The target was a PsbP C-terminal domain-containing protein from a Thermoleophilaceae bacterium, possibly just one domain of it. The starting binder was a 77-residue minibinder.

Target sequence: MSAPSRIATTLAVLALLPAGCGDESTERKAAPEPEPERADRPAKPPPGWRTVRNSAAGFTVAAPRAWTAATKRSRTIIRSDDRLVAVSISADRTAPGRELTPARYARRTVRTLPSFAGRVDGRISRVKGSPYDSAVIDAIGTVSPSSLSQQISVAVFRRPGRVTYGALVFRNAGVKPRFNQRTLNRMLRSFRAQPPRAR

Starting binder: MTAEELIEEIDEVLEFLFNEEELEKANKVLEKFRPKFEKAAEESGEALKEAFKEFLDELREEVGDDDLEFEDNFLGF

Co-folded model of the target and the binder:
């Protein structure tokens, strides 16, 4: 009985980037002048914390120094040092990300979790202390390919007309309700938008 | 850490990081590197780290993401 706990995480289908046909707009429009996305100053991390940055996706967030990250252009995954928590953060600059309210975006996110089976809390809350228009939906259930029930939180942060960022929080199966919630709340509160780096 | 444990951890993380198209490419690279991980695990932790760095280089090229990075200890080493 030594099945060490893996990250009980599942493929995040919502990492879909816009695959739109964009060649037409680059040639026809001599760059209409939308203002560049502005950089919000990264939150000052508390003692024992550090700033985690994804320049390509355009964000920063503070995390405990002992937590580790894997980063690709579209997203960053942050894991707790005990591996019982994973946080996946990405940006959506497609039409849904530009147009949906945080609450609608969060519901859409939960609805598109891969083969989700479980319960979704009908209550939508906000990220208290965040400077962004935000929403949080909690759920508990299984997400393919894992058969183990997890606590899932979907937090989203919006810049109207520009982008919605999504932070998917997964807590390993078997942890107590709201495990590590104080740390997660502080992490989410520290989220700041940055302009995305061009490819 | 055994090669099987490493490969299972990598497989789980790839599923979390990548969309379906990227994951198909990533799984091909993982299968190519499975024998290297198995051999490296029998040799040393340093051999595993080196094999993982080679794996990551090829993974970046195959999925087309030059920004792909894993911090030290993300996978336990």
């Amino acid at each position: 009985m030594s099945a060490p706990s893996r990250i009980a995480t599942t493929l995040a289908v919502l990492a879909l980037l816009p695959a739109g046909c964009g060649d037409e707009s680059t040639e026809r429009k001599a760059a209409p002048e939308p203002e560049p996305e502005r950089a919000d100053r990264p939150a000052k991390p508390p003692p024992g914390w550090r700033t985690v940055r994804n320049s390509a996706a355009g964000f920063t967030v503070a995390a405990p120094r002992a937590w580790t990250a894997a980063t690709k252009r579209s997203r960053t995954i942050i894991r707790s040092d005990d591996r019982l928590v994973a946080v996946s953060i990405s940006a959506d600059r497609t039409a849904p990300g530009r147009e949906l309210t945080p609450a609608r975006y969060a519901r859409r996110t939960v609805r598109t979790l891969p083969s989700f089976a479980g319960r979704v809390d009908g209550r939508i809350s906000r990220v208290k202390g965040s400077p962004y228009d935000s929403a949080v939906i909690d759920a508990i259930g299984t997400v393919s390919p894992s058969s183990l029930s997890q606590q899932i939180s979907v937090a989203v942060f919006r810049r109207p007309g520009r982008v919605t960022y999504g932070a998917l929080v997964f807590r390993n199966a078997g942890v107590k309700p709201r495990f590590n919630q104080r740390t997660l709340n502080r992490m989410l509160r520290s989220f700041r938008a940055q302009p995305p780096r061009a490819r | 850490m055994t090669a099987e444990e490493l490969i299972e951890e990598i497989d789980e993380v790839l599923e979390f990081l990548f969309n379906e198209e990227e994951l198909e490419k990533a799984n091909k690279v993982l299968e190519k590197f499975r024998p290297k991980f198995e051999k490296a695990a029998e040799e040393s932790g340093e051999a595993l780290k080196e094999a993982f760095k080679e794996f990551l280089d090829e993974l970046r090229e195959e999925v087309g993401d030059d920004d792909l990075e894993f911090e030290d200890n993300f996978l336990g080493f």

The site on the target centred on the exposed strand from Thr68 to Lys72, beside a nonpolar patch formed by Ala70, Ile77 and Ala86. Positive side chains surrounded it, including Arg50, Lys72, Arg73, Arg75, Arg79, Arg83 and Arg197.

All structures and binding outcomes here were computed, so experiments might tell a different story. Each design made substitutions in the baseline, the best binder up to that point, and was compared with it.

## Design 1: position 5

Tyrosine in place of Glu5 gave a predicted loss. The glutamate, in the binder's first helix, had no lasting target contact, and the new ring only grazed target Arg83. Removing an acid near this positive surface may have cost some long-range attraction, although contacts elsewhere also shifted. The starting binder remained the baseline.

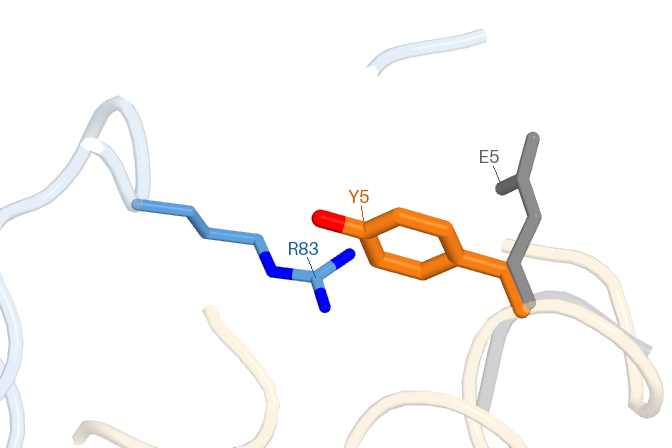
Tyrosine in place of Glu5 near target Arg83, with the old binder laid onto the new pose, the old side chain gray, the new one orange and target residues blue. Each close-up shows one of several predicted models, with close polar atoms joined by dashes; the text follows the consensus of the predictions, so the two can differ.

## Design 2: positions 9, 70 and 71

With tryptophan in place of Glu9, methionine in place of Phe70 and tyrosine in place of Glu71, the modelled interaction got much weaker. The binder could no longer be placed reliably. Glu9 had formed salt bridges with target Arg79 and Arg83, Glu71 had paired with target Arg50, and Phe70 had rested on target Ala70. Losing both acids was a plausible cause, but no substitution was tested alone.

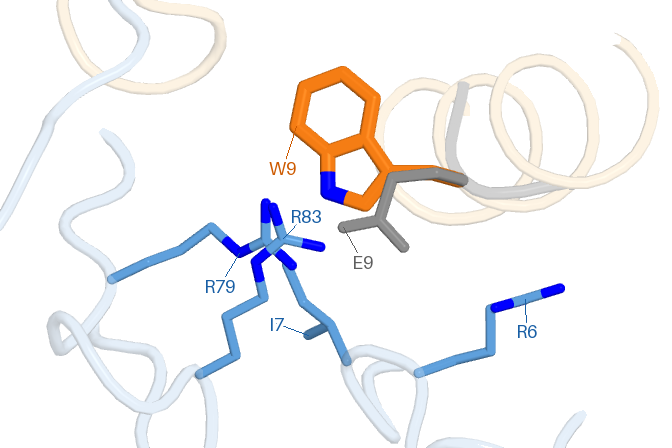
Tryptophan in place of Glu9, laid onto the earlier pose near target Arg79 and Arg83.

## Design 3: positions 15 and 16

Glutamine in place of Glu15 and glutamate in place of Phe16 left the prediction essentially level. In the first helix, Glu15 had touched target Leu11, whereas glutamine brushed Val13 and Pro145. Phe16 had lain against target Ala12, Ile77, Ala86, Ser88 and Phe170; glutamate reached Thr9, Ala12 and Ile77. The ring therefore seemed dispensable despite its broad contact. The baseline stayed.

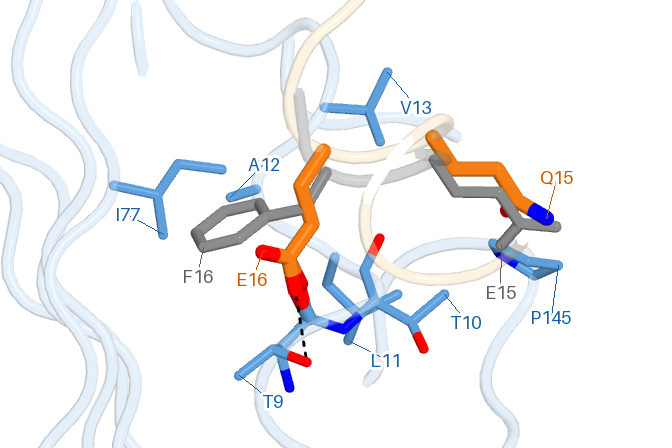
Glutamine in place of Glu15 and glutamate in place of Phe16, near target Thr9, Ala12, Val13, Ile77 and Pro145.

## Design 4: position 16

Methionine in place of Phe16 came out ahead in the prediction and set a new baseline. Of the ring's target partners, methionine retained only Ile77, and binder Leu17 lost touch with target Arg75. These contacts did not explain the gain. A flexible, unbranched side chain may simply have fitted more easily than a rigid ring, which would also agree with the tolerance of glutamate.

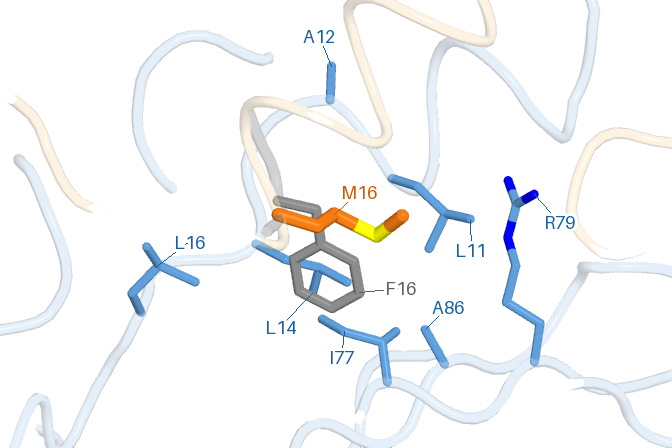
Methionine in place of Phe16, near target Ile77, Arg79 and Ala86.

## Design 5: position 19

The design with glutamate in place of Asn19 was expected to be a weaker binder and was dropped. This loop residue went from having no persistent contact to forming a salt bridge with target Arg75, so the contacts left the loss unexplained. In general, an exposed salt bridge may not repay the cost of displacing water from its charges.

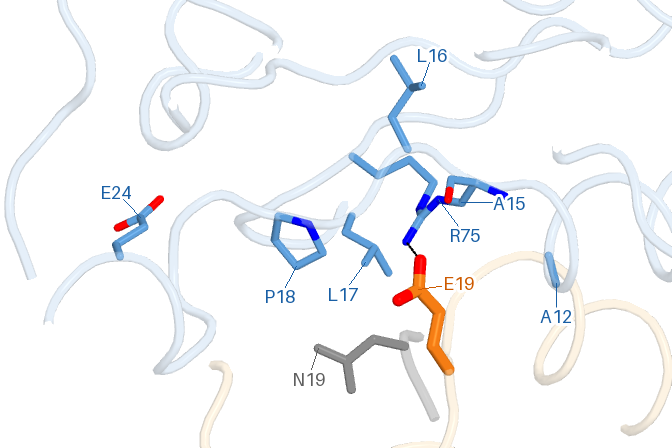
Glutamate in place of Asn19, near target Arg75.

## Design 6: positions 15 and 69

Aspartate in place of Glu15, together with arginine in place of Glu69, produced a large predicted loss and no dependable binding arrangement. Glu15 had only skimmed the target, while Glu69, in a loop, had hydrogen-bonded backbone to backbone with target Thr71. Arginine might have been repelled by the positive site, or aspartate, a poor helix former, might have unsettled the first helix. The effects could not be separated.

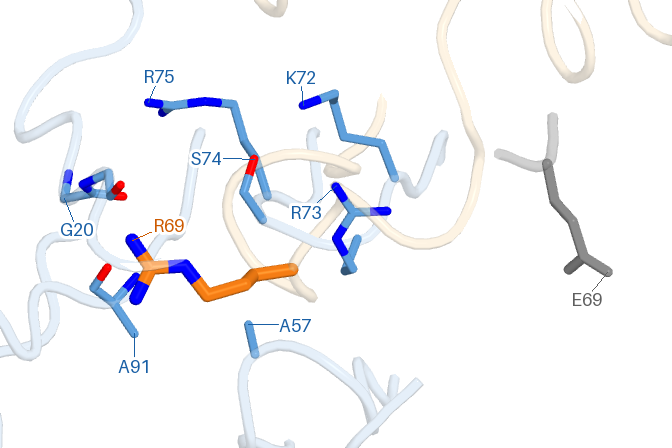
Arginine in place of Glu69, laid onto the earlier pose near target Lys72, Arg73 and Arg75.

## Design 7: position 22

The modelled interaction got far weaker with arginine in place of Glu22. From the binder's second helix, the glutamate had formed a salt bridge with target Lys72; with arginine, the binder's position became uncertain. This lone substitution probably turned attraction into repulsion, the clearest sign that a particular charge pair mattered.

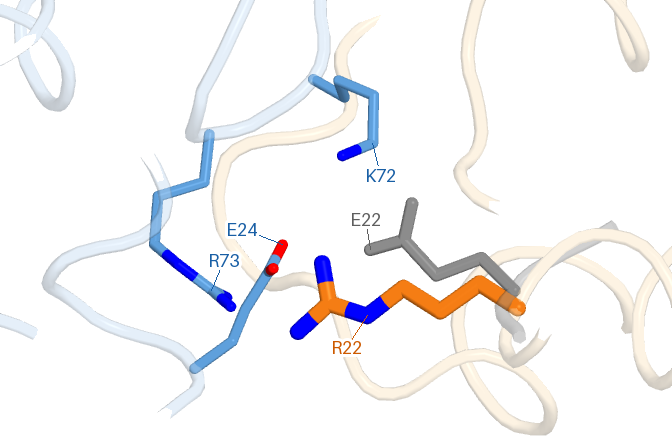
Arginine in place of Glu22, laid onto the earlier pose near target Lys72 and Arg73.

## Design 8: positions 15 and 71

Lysine in place of Glu15 and aspartate in place of Glu71 brought a predicted gain, and both entered the baseline. Position 15 stayed at the fringe, lightly touching target Leu11. Asp71 preserved the loop's salt bridge to target Arg50 and its hydrogen bonds to Ala69, and added contact with Thr68. Binder Met16 also reached target Arg79 and Ala86, while binder Phe74 lost some contacts. The shorter acid may have seated the loop more snugly, but the credit belonged to the pair.

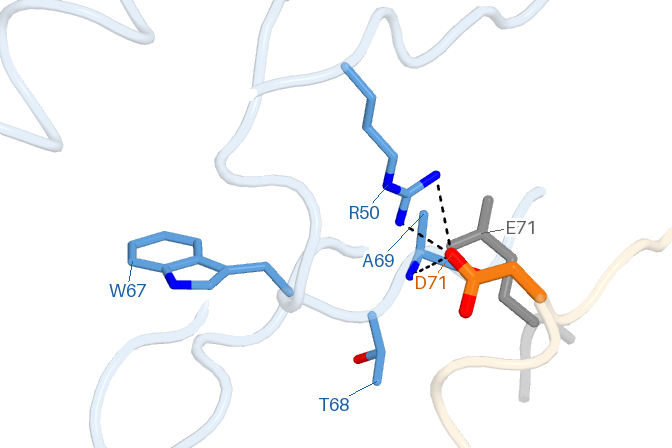
Aspartate in place of Glu71, near target Arg50, Thr68 and Ala69.

## Design 9: positions 8, 69 and 74

A design combining leucine in place of Glu8, glutamine in place of Glu69 and tyrosine in place of Phe74 came out far behind in the prediction. Leu8 lost a faint contact with target Arg6, and Gln69 kept the backbone bond to target Thr71. In the fourth helix, Tyr74 added target Ala69, Arg79 and Arg83 to the Thr68 and Ala70 that phenylalanine had touched. Removing two acids, or crowding a hydroxyl into the interface, may have outweighed that wider contact.

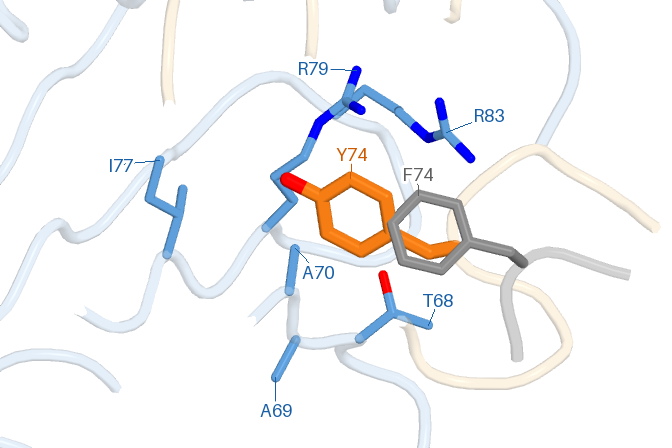
Tyrosine in place of Phe74, near target Thr68, Ala70, Arg79 and Arg83.

## Design 10: positions 8, 18 and 67

Aspartate in place of Glu8, tyrosine in place of Phe18 and glycine in place of Asp67 made for a predicted loss. Asp8 still grazed target Arg6, and Tyr18 still leaned on target Lys72. Glycine, however, gave up the loop's salt bridges to target Arg73 and Arg197, and binder Asp65 also let go of Arg73. The missing acid was the likeliest, though unproven, cause.

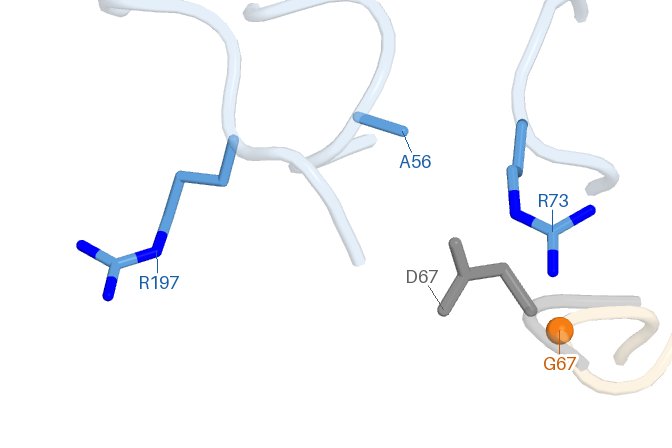
Glycine in place of Asp67, near target Arg73 and Arg197.

## Design 11: position 70

With tryptophan in place of Phe70, the design was expected to be a much weaker binder. Either ring sat against target Ala70, but binder Glu9 lost its salt bridge to target Arg83, and binder Asn73 lost its hold on target Ala66 and Trp67. The bulkier ring probably pushed the binder out of its close fit.

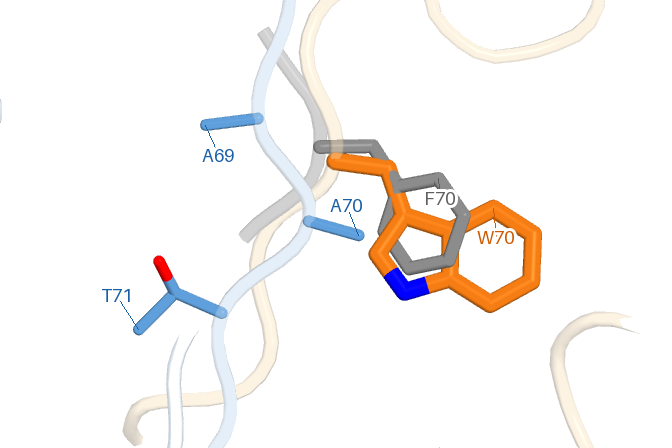
Tryptophan in place of Phe70, near target Ala69, Ala70 and Thr71.

## Design 12: position 20

Proline in place of Glu20 made no appreciable difference to the prediction, and the baseline was retained. Neither residue held a stable target contact. Proline usually disrupts helices, but this position lay at the start of the second helix, where its ring is often tolerated.

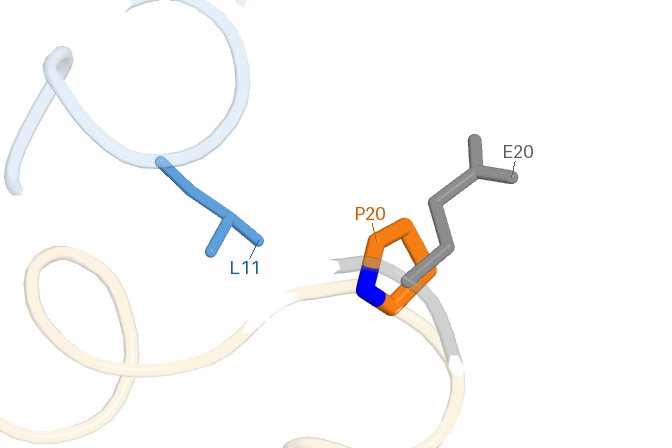
Proline in place of Glu20, shown with target Leu11.

## Design 13: positions 62, 68 and 77

The modelled interaction got stronger with alanine in place of Glu62, valine in place of Leu68 and leucine in place of Phe77. All three joined the baseline. Positions 62 and 77 did not engage the target before or after. Val68, like leucine, lay against target Lys72, and binder Leu17 gained contact with target Thr71. The smaller valine might have let the binder settle closer, but the contacts singled out no cause.

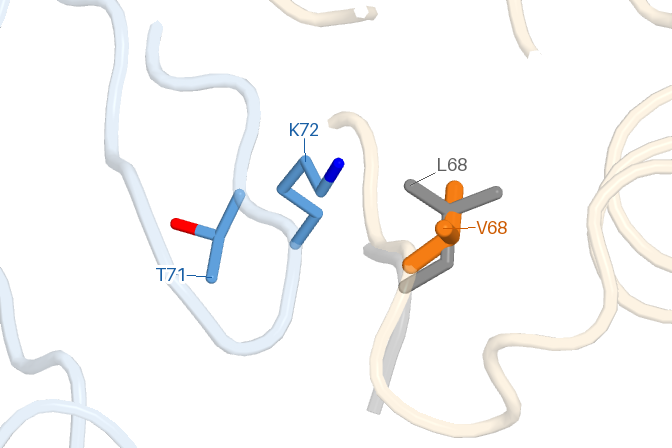
Valine in place of Leu68, near target Thr71 and Lys72.

## Design 14: positions 5, 8 and 65

A large predicted loss followed from aspartate in place of Glu5, glycine in place of Glu8 and lysine in place of Asp65. Asp5 gained a backbone hydrogen bond to target Arg83, and position 8 stayed out of contact. Asp65 had nestled against target Lys72 and Arg73; lysine left both, and binder Asp67 lost its salt bridge to Arg73. Charge repulsion probably loosened this loop, though glycine could also have destabilized the first helix.

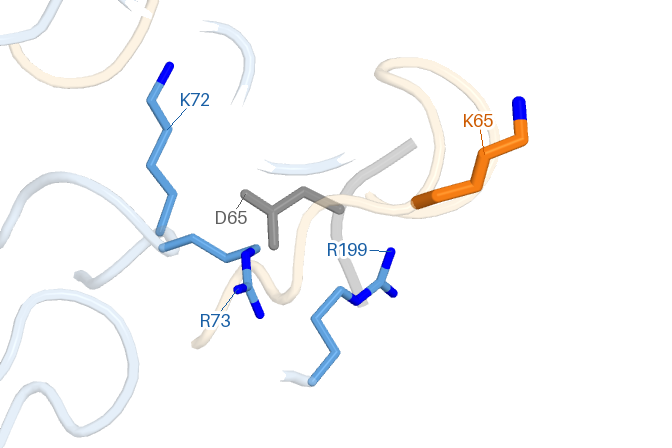
Lysine in place of Asp65, near target Lys72 and Arg73.

## Design 15: positions 12 and 67

Aspartate in place of Glu12 and serine in place of Asp67 came out far behind in the prediction. Asp12 turned a glancing contact with target Arg79 into a salt bridge. Ser67 merely brushed target Thr71 and Lys72, forfeiting the salt bridges to Arg73 and Arg197. Binder Asp66 moved onto target Arg73, but apparently could not compensate. As with glycine, suspicion fell on the missing charge at position 67.

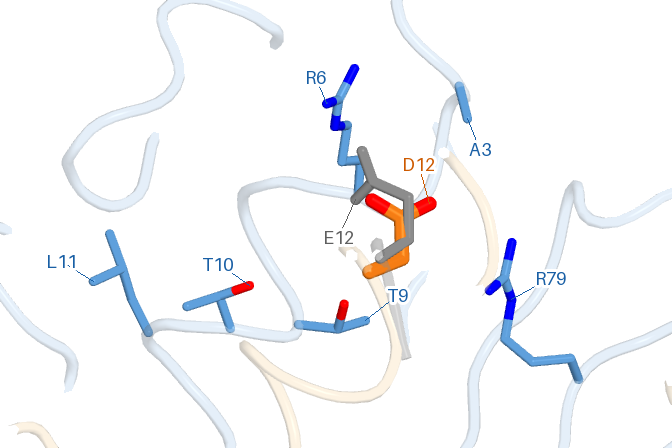
Aspartate in place of Glu12, near target Thr9, Leu11 and Arg79.

## Design 16: positions 12, 15 and 67

Isoleucine in place of Glu12, aspartate in place of Lys15 and proline in place of Asp67 made the modelled interaction much weaker. No trustworthy placement emerged. Glu12 had been peripheral and Lys15 out of contact, whereas Asp67 had bridged target Arg73 and Arg197. Proline removed that charge and may have distorted the loop, although Asp15 had also featured in an earlier large predicted loss.

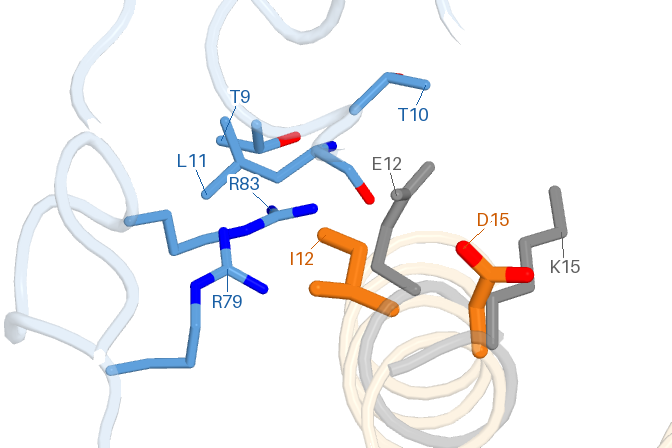
Isoleucine in place of Glu12 and aspartate in place of Lys15, laid onto the earlier pose near target Leu11, Arg79 and Arg83.

## Design 17: position 69

The prediction was about the same with lysine in place of Glu69, so the baseline stood. The backbone hydrogen bond to target Thr71 survived, and binder Glu12 gained a salt bridge to target Arg79. A contact made through the backbone could evidently tolerate charge reversal, suggesting that charge at position 69 did not by itself explain the losses in designs 6 and 9.

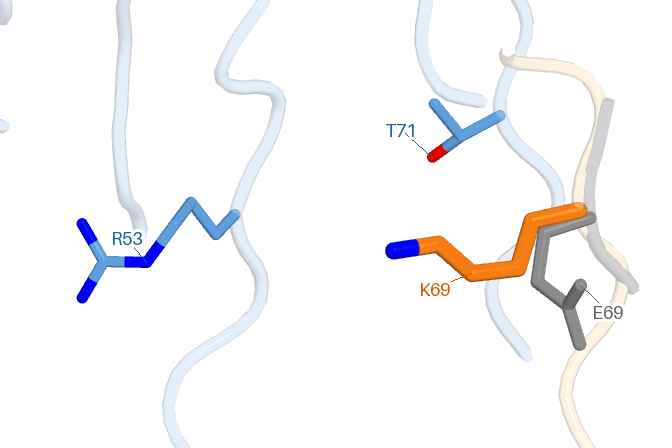
Lysine in place of Glu69, near target Arg53 and Thr71.

## What the predictions favored

The best binder was design 13, which carried Lys15, Met16, Ala62, Val68, Asp71 and Leu77. It was expected to be a much stronger binder than the starting one, and its interface was modelled with confidence.

Final binder: MTAEELIEEIDEVLKMLFNEEELEKANKVLEKFRPKFEKAAEESGEALKEAFKEFLDELREAVGDDDVEFDDNFLGL

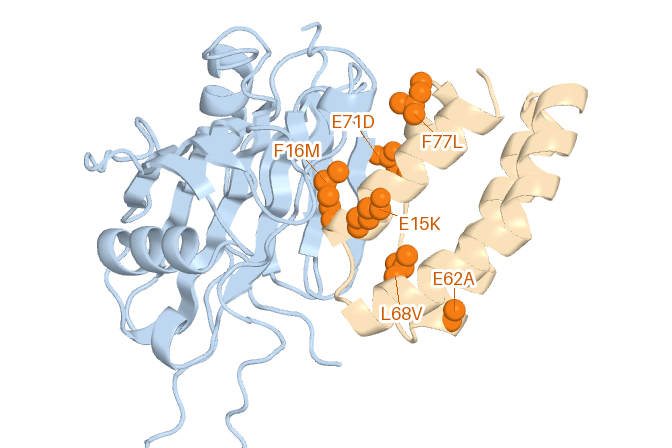
The final complex, with the target pale blue, the binder pale orange and side chains that differ from the start as orange spheres.

The predictions favored acids facing specific positive groups: binder Glu22 at target Lys72, Asp65 beside Lys72 and Arg73, Asp67 at Arg73 and Arg197, Glu9 at Arg79 and Arg83, and Asp71 at Arg50. Only Glu22 was tested alone; evidence for the others came from combined substitutions.

They also favored moderately sized nonpolar side chains: binder Met16 and Leu17 over target Ile77, Phe70 and Phe74 on target Ala70, and Phe18 and Val68 along target Lys72. Binder positions 69 and 71 paired with the target strand through their backbones, with Asn73 hydrogen-bonding to the backbone of target Arg65 and Trp67.

The changes to avoid, by these predictions, were removing or reversing the anchoring acids, enlarging the ring at position 70, and assuming that an extra salt bridge, such as the one from position 19, would strengthen binding.